A nanobody against a DUF5082 domain-containing protein from Lentibacillus

The surface this nanobody covers is built from helices, with hydrophobic side chains lying among acidic and basic ones. All structures and binding effects described here are computed, and none has been measured.

Target sequence: MEMLYVIDDQISTLQSSIYSTNQQLIQKRDDLERLKTLFGQLEDYQEEFKVNQKYCCDPELSVHTWNGQLATQFHLFRIEEIQTSYQSISEYQLDGMIMQIADKIAEIKATIGDLQSDYAAKNANLSDLKAQRREEMAK

Starting nanobody: QVQLVESGGGLVQAGGSLRLSCAASGITDDILFLAWYRQDPGKQRALVARILSRGRTNYDDSVKGRFTISRDNAKNTVHLQMNSLKPEDTAVYYCNAGYRNTEPVYWGQGTQVTVSS

The two are predicted to dock like this:
């Protein structure tokens, strides 16, 4: 009677802990999906930015648009300023954001792994407690 | 089942070079990142170098200019070229990977690098 009450209390406490661990897993998996989506979007944007850098400042387009030496020198000067600014934005802002998100994804994946191991261990302990309860009932 | 296997560690004199390799198997998924970490006795693993799916790299300040991370997509292999090695580079080096459609971060078993003075 007294031992069975103790076992039932341990089972109840462990079931609550399993529920809490599962709720944390659900939240972290949602966070992971959101971060993976953002990561892919920023990678796609970075690739578009690199490809468009060539076309944004194409010297051949500038040379052929105006058939004068003065216009050509003026356009080439402006293209160099635009290309420098464009490259600086791509190299500085996007790299930093993408690396920070990669770090966070790695952290969340590790947390999910820890929670899964904890969940599995708690379920094994619950199975053991239920077996102990069955033995106690047979007394 | 994803497995990461490191190789290329060993004993080398200061100023020497080593090339670490990490082969991934059991993968049908897109890479998010590949990385090398190091672990000193009694400390947590620390990032040494990371390479992203599109080839962008990041390095710890202490190894910039000396170490180079690269990947071979055809063989699912990541490498760490370690030049101008110093005794303080002595550690266990671990391969690390994350993939787009699987949840775990994956670790290799580690490879010892020892740099003698």
């Amino acid at each position: 009677m007294e031992m069975l009450y103790v076992i039932d209390d341990q089972i109840s406490t462990l079931q609550s802990s399993i529920y809490s661990t599962n709720q944390q897993l659900i939240q972290k998996r949602d966070d992971l999906e959101r971060l993976k989506t953002l990561f892919g979007q920023l990678e796609d944007y970075q690739e578009e930015f690199k490809v468009n850098q060539k076309y944004c400042c194409d010297p051949e387009l500038s040379v052929h648009t105006w058939n004068g030496q003065l216009a050509t020198q003026f356009h080439l000067f402006r293209i160099e300023e635009i290309q420098t600014s464009y490259q600086s934005i791509s190299e500085y802002q996007l790299d930093g954001m993408i690396m920070q998100i990669a770090d966070k994804i790695a952290e969340i994946k590790a947390t999910i792994g820890d929670l899964q191991s904890d969940y599995a261990a708690k379920n094994a302990n619950l199975s053991d407690l239920k077996a102990q309860r069955r033995e106690e009932m047979a007394k | 089942q994803v497995q990461l296997v490191e190789s290329g560690g060993g004993l080398v004199q200061a100023g020497g070079s080593l090339r670490l390799s990490c082969a991934a198997s059991g993968i049908t998924d897109d890479i998010l990142f590949l990385a090398w970490y190091r672990q000193d006795p009694g400390k947590q693993r620390a990032l040494v170098a990371r390479i992203l799916s599109r080839g962008r790299t990041n390095y710890d300040d202490s190894v910039k200019g000396r170490f180079t991370i690269s990947r071979d997509n055809a063989k699912n292999t990541v490498h760490l070229q370690m030049n101008s090695l110093k005794p303080e580079d002595t550690a266990v080096y671990y391969c690390n990977a994350g993939y787009r459609n699987t949840e775990p971060v994956y670790w290799g078993q580690g490879t010892q690098v020892t740099v003698s003075s």

Residues are numbered sequentially along each chain, not by an antibody scheme. Each round makes one swap in the incumbent, the leading design at that point, and is judged against it.

1. Q: What does R50K, in the binder's CDR2, do to the starting design?
A: The variant is predicted to bind much worse. R50 lies against target D103 and forms a salt bridge with it, whereas the lysine variant cannot be placed reliably. Lysine keeps the charge, so arginine's reach and broad hydrogen-bonding tip probably matter too.

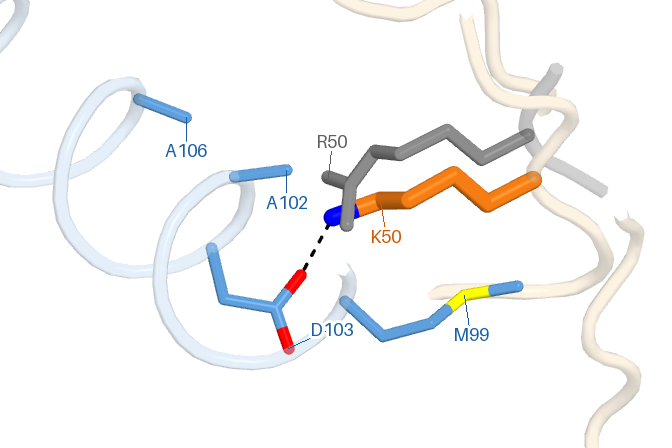
R50K near target M99, A102, D103 and A106, with the old side chain gray, the new one orange and target residues blue. Each close-up shows one of several predicted models, with close polar atoms joined by dashes; some don't hold up in repeat predictions, and the text doesn't count them.

2. Q: How does R50Y fare at the same position?
A: Predicted affinity is far lower. Again, no trustworthy binding arrangement emerges. Tyrosine is large and can donate a hydrogen bond, but cannot form a salt bridge with target D103. Both results suggest a specific need for arginine, which stays.

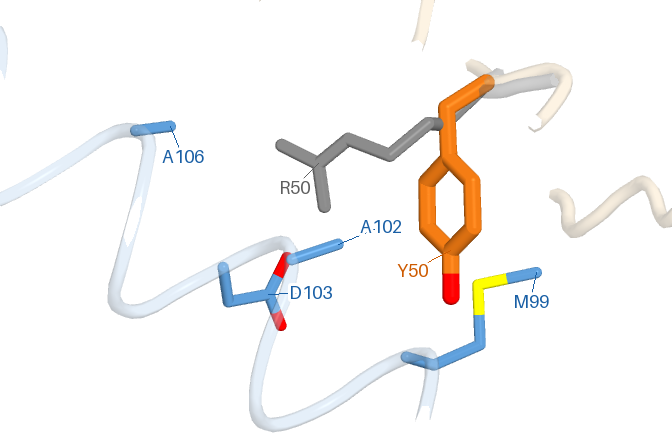
R50Y overlaid on the earlier design's pose, near target M99, A102, D103 and A106.

3. Q: What follows from P104L in CDR3?
A: This swap is predicted to strengthen binding. Proline only grazes target K109, while leucine settles against target I112. That hydrophobic pairing plausibly explains the gain, even though binder E103 loses its close packing with target R29. The P104L design becomes the incumbent.

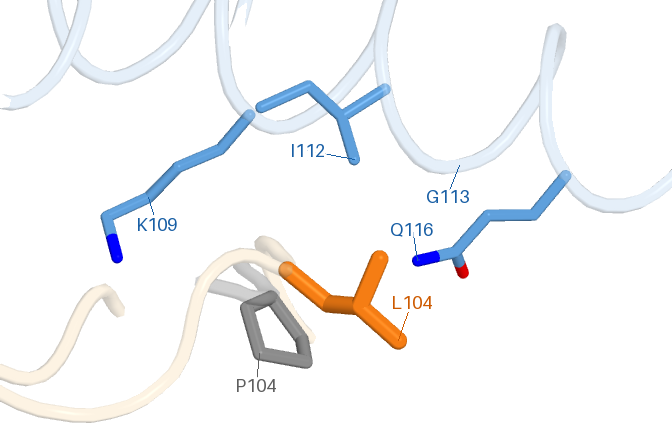
P104L with target K109, I112, G113 and Q116.

4. Q: What about E103D, next door in CDR3?
A: Predicted binding is essentially unchanged. The shorter aspartate keeps the salt bridge to target R29 and the contact with target I112, but gives up the hydrogen bond to target Q116. That bond appears dispensable. The incumbent keeps E103.

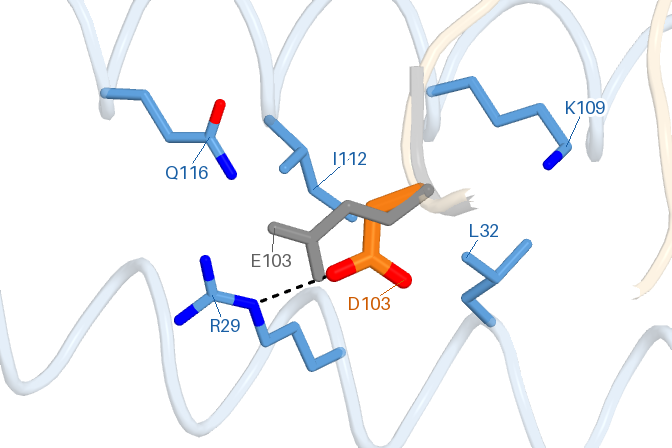
E103D with target R29, L32, K109, I112 and Q116.

5. Q: How does the design respond to G98F in CDR3?
A: The swap is expected to hurt badly. Glycine hardly reaches target K109, while phenylalanine presses against target A106 and K109. Binder F33 and E103 gain contacts too, but binder L104 leaves target I112, V105 leaves target A110, and R56 loses a hydrogen bond to target Q46. The ring may force the loop to rearrange, or the backbone may need glycine's flexibility. G98 stays.

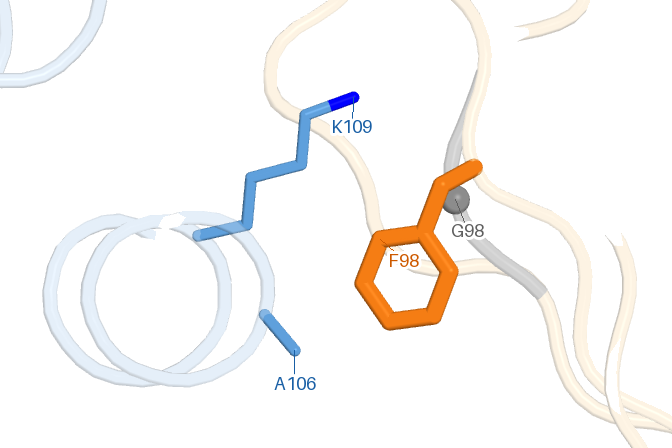
G98F with target A106 and K109.

6. Q: What is the effect of L104G in CDR3?
A: Predicted affinity drops sharply. Leucine's contact with target I112 disappears, and glycine merely brushes target K109. New contacts from binder E103 to target R29 and from V105 to target A106 do not compensate. Leucine outperforms both proline and glycine, probably because it extends a hydrophobic group to I112, and it is retained.

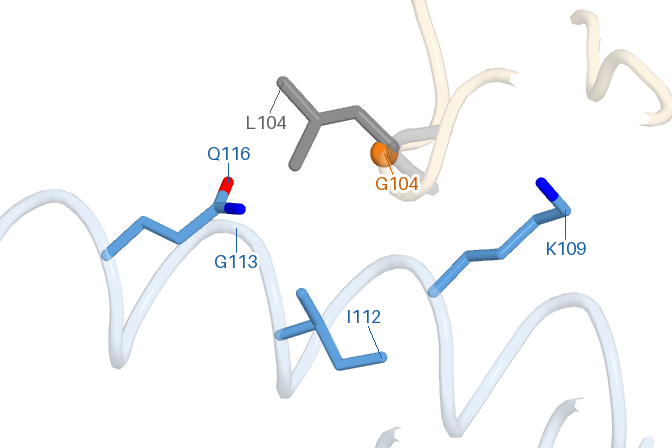
L104G with target K109, I112, G113 and Q116.

7. Q: Y99F removes a hydroxyl group from CDR3. What happens?
A: Predicted binding is reduced. Both residues hydrogen-bond to target K109 through their backbone, so the contacts do not explain the loss. The hydroxyl might support the nanobody's own loop, but that is conjecture. Y99 remains.

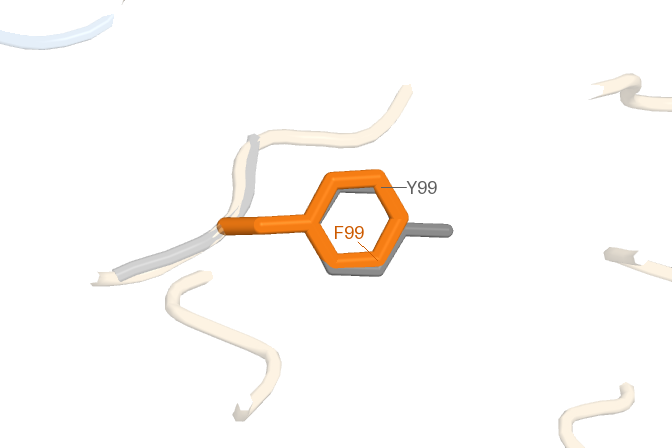
Y99F, with no target residue close enough to be drawn.

8. Q: Where does L52P, in CDR2, leave the design?
A: It is predicted to bind far worse. Leucine nestles against target F39 and M99, and the proline variant has no dependable placement. Proline shortens the hydrophobic reach and constrains the backbone, either of which could be responsible. L52 is kept.

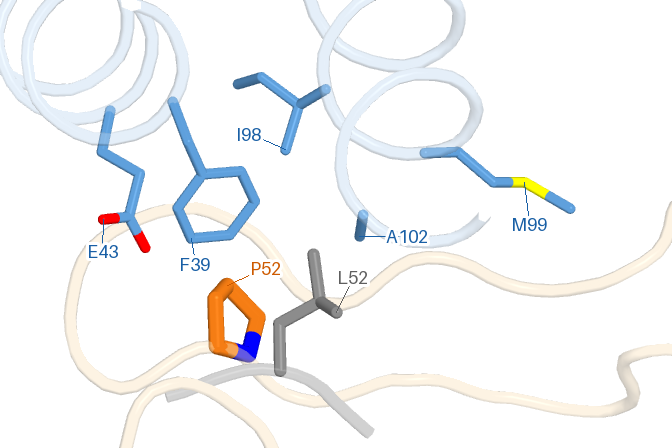
L52P with target F39, E43, I98, M99 and A102.

9. Q: What comes of E103K in CDR3?
A: The swap is predicted to weaken binding greatly. Glutamate pairs with target R29, touches target I112 and hydrogen-bonds to target Q116; with lysine, the complex cannot be modelled with confidence. Since aspartate is tolerated, the likely problem is a positive charge facing R29. E103 stays.

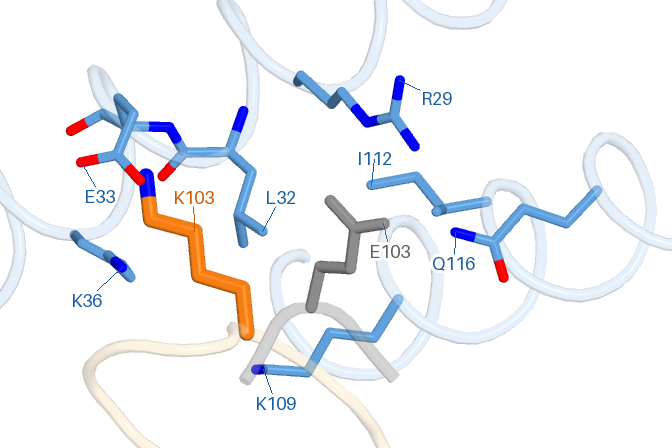
E103K overlaid on the earlier design's pose, near target R29, E33, K36, I112 and Q116.

10. Q: How does F33W, in CDR1, compare with the incumbent?
A: Predicted affinity is about the same. Phenylalanine touches target A106, and the larger tryptophan also reaches target I105 and K109. Binder R54 adds packing with target D44, and V105 shifts from target A110 toward A106, while binder L104 loses target I112. Gains and losses may cancel. The incumbent keeps F33.

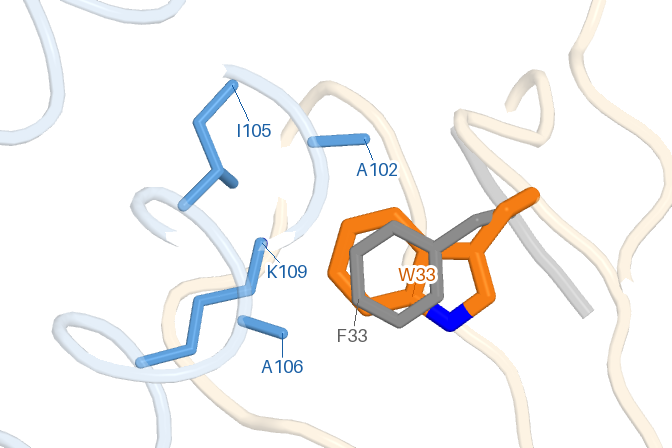
F33W with target A102, I105, A106 and K109.

11. Q: What does R54K do in CDR2?
A: It leaves predicted binding much as it was. Arginine forms salt bridges with target E43 and D44 and a hydrogen bond to the E43 backbone. Lysine still rests against E43 but bridges only to D44. Unlike position 50, this site seems content with either basic residue. R54 is retained.

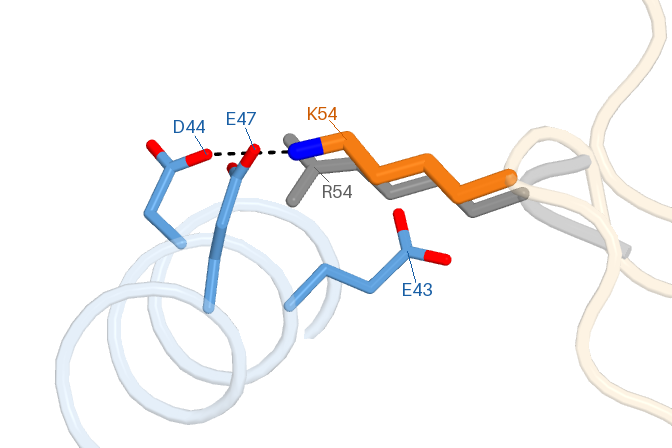
R54K with target E43, D44 and E47.

12. Q: What is the result of R56T, also in CDR2?
A: The swap is expected to help. Arginine forms a salt bridge with target D95 and hydrogen-bonds to target Q46, but sits near the like charge of target K50. Threonine keeps a hydrogen bond to Q46 and lies against D95. Binder R50 now also touches target M99, and L52 reaches target I98 and A102. Relief of repulsion and a snugger fit plausibly outweigh the lost salt bridge. The new incumbent carries P104L+R56T.

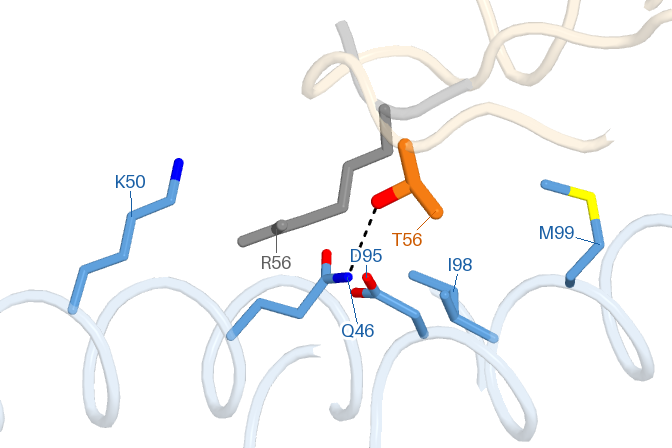
R56T with target Q46, K50, D95, I98 and M99.

13. Q: How does L32S, in the binder's CDR1, turn out?
A: Predicted binding is severely reduced. Leucine leans on target K36 and F39, while the serine variant finds no convincing position. Small, polar serine probably cannot cover the aromatic ring of F39 or the hydrocarbon stem of K36. Binder L32 stays.

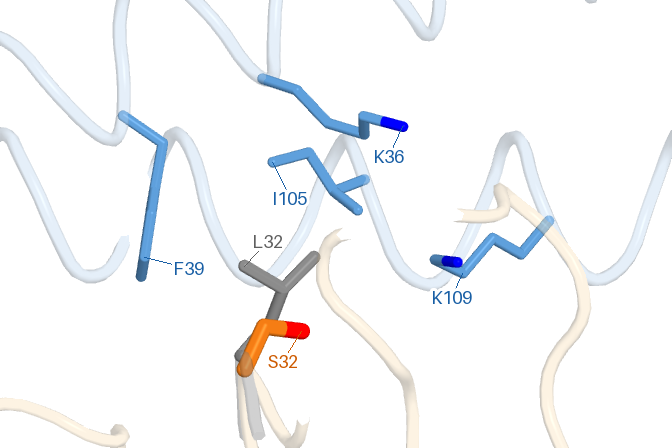
L32S overlaid on the earlier design's pose, near target K36, F39, I105 and K109.

14. Q: And L32I at the same binder position?
A: Predicted affinity holds roughly level. Isoleucine preserves the contacts with target K36 and F39 and adds target I105. Set beside serine, this suggests that hydrophobic bulk matters more than exact branching. The incumbent keeps leucine.

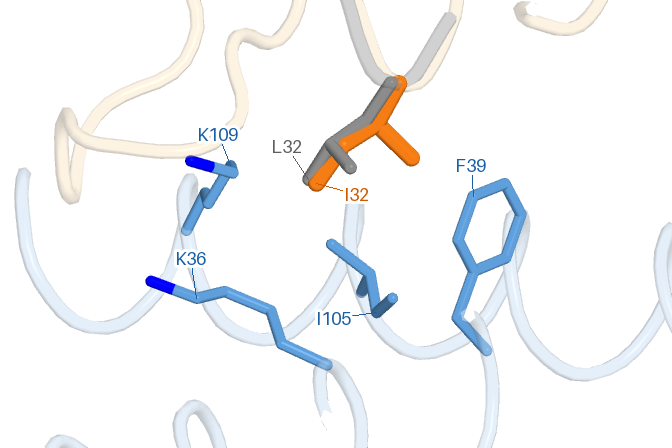
L32I with target K36, F39, I105 and K109.

15. Q: What happens with R100Y in CDR3?
A: The variant is predicted to bind much worse. Both residues make a backbone hydrogen bond to target K36. Tyrosine adds packing against target K36 and F39, but turns arginine's salt bridge with target E43 into a neutral hydrogen bond. Binder R50 also loses its packing against target D103. The charge pair may be worth more than the added surface, so far as this swap shows. R100 remains.

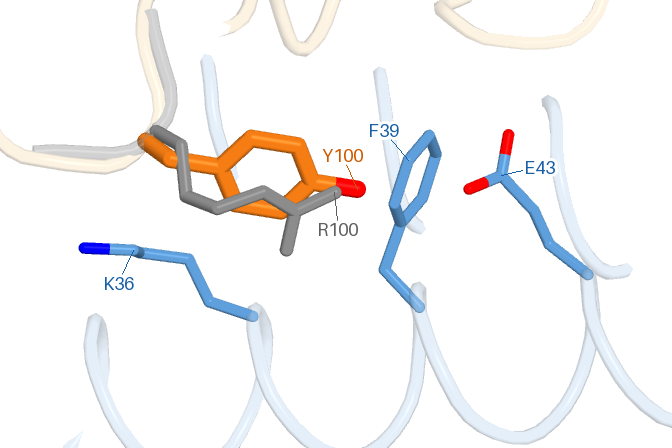
R100Y with target K36, F39 and E43.

16. Q: What does E103D do now that the incumbent carries R56T?
A: Once more, predicted binding is about unchanged. Aspartate holds on to the target R29 salt bridge and the I112 contact, and loses the hydrogen bond to target Q116. It also lies near the like-charged target E33, without evident cost. E103 is kept.

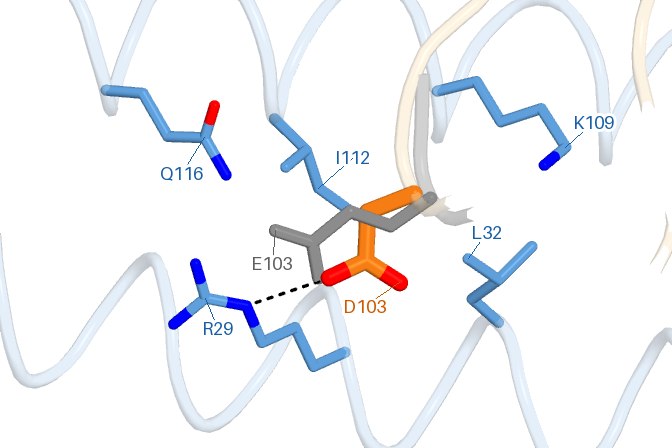
E103D with target R29, L32, K109, I112 and Q116.

The best design overall carries P104L+R56T. It is predicted to bind far better than the starting nanobody, and its modelled interface is moderately confident.

Final nanobody: QVQLVESGGGLVQAGGSLRLSCAASGITDDILFLAWYRQDPGKQRALVARILSRGTTNYDDSVKGRFTISRDNAKNTVHLQMNSLKPEDTAVYYCNAGYRNTELVYWGQGTQVTVSS

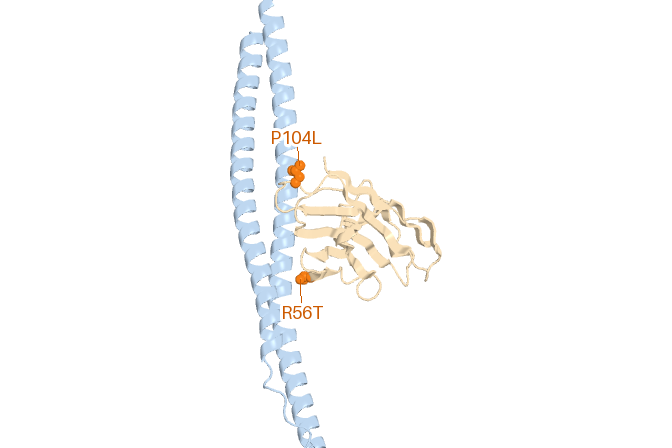
The whole final complex, with the target pale blue, the binder pale orange and the side chains that differ from the start as orange spheres.

What does this target want from a binder? The predictions favor hydrophobic side chains over its hydrophobic patches: leucine or isoleucine at binder 32 against target K36 and F39, leucine at 52 against target F39, I98, M99 and A102, and leucine at 104 against target I112. Either phenylalanine or tryptophan serves at binder 33, by target A106.

They also favor well-placed charges: arginine at binder 50 for target D103, arginine at 100 for target E43, either basic residue at 54 for target D44, and either acid at 103 for target R29. At binder 56, near target Q46 and K50, small, neutral threonine is preferred to arginine. In CDR3, the models favor keeping glycine at 98 and tyrosine at 99.

The predictions argue against replacing the arginines at binder 50 and 100, stripping hydrophobic bulk from 32 or 104, putting proline at 52, crowding 98, or facing target R29 with a positive charge. Extra contacts alone do not ensure higher predicted affinity.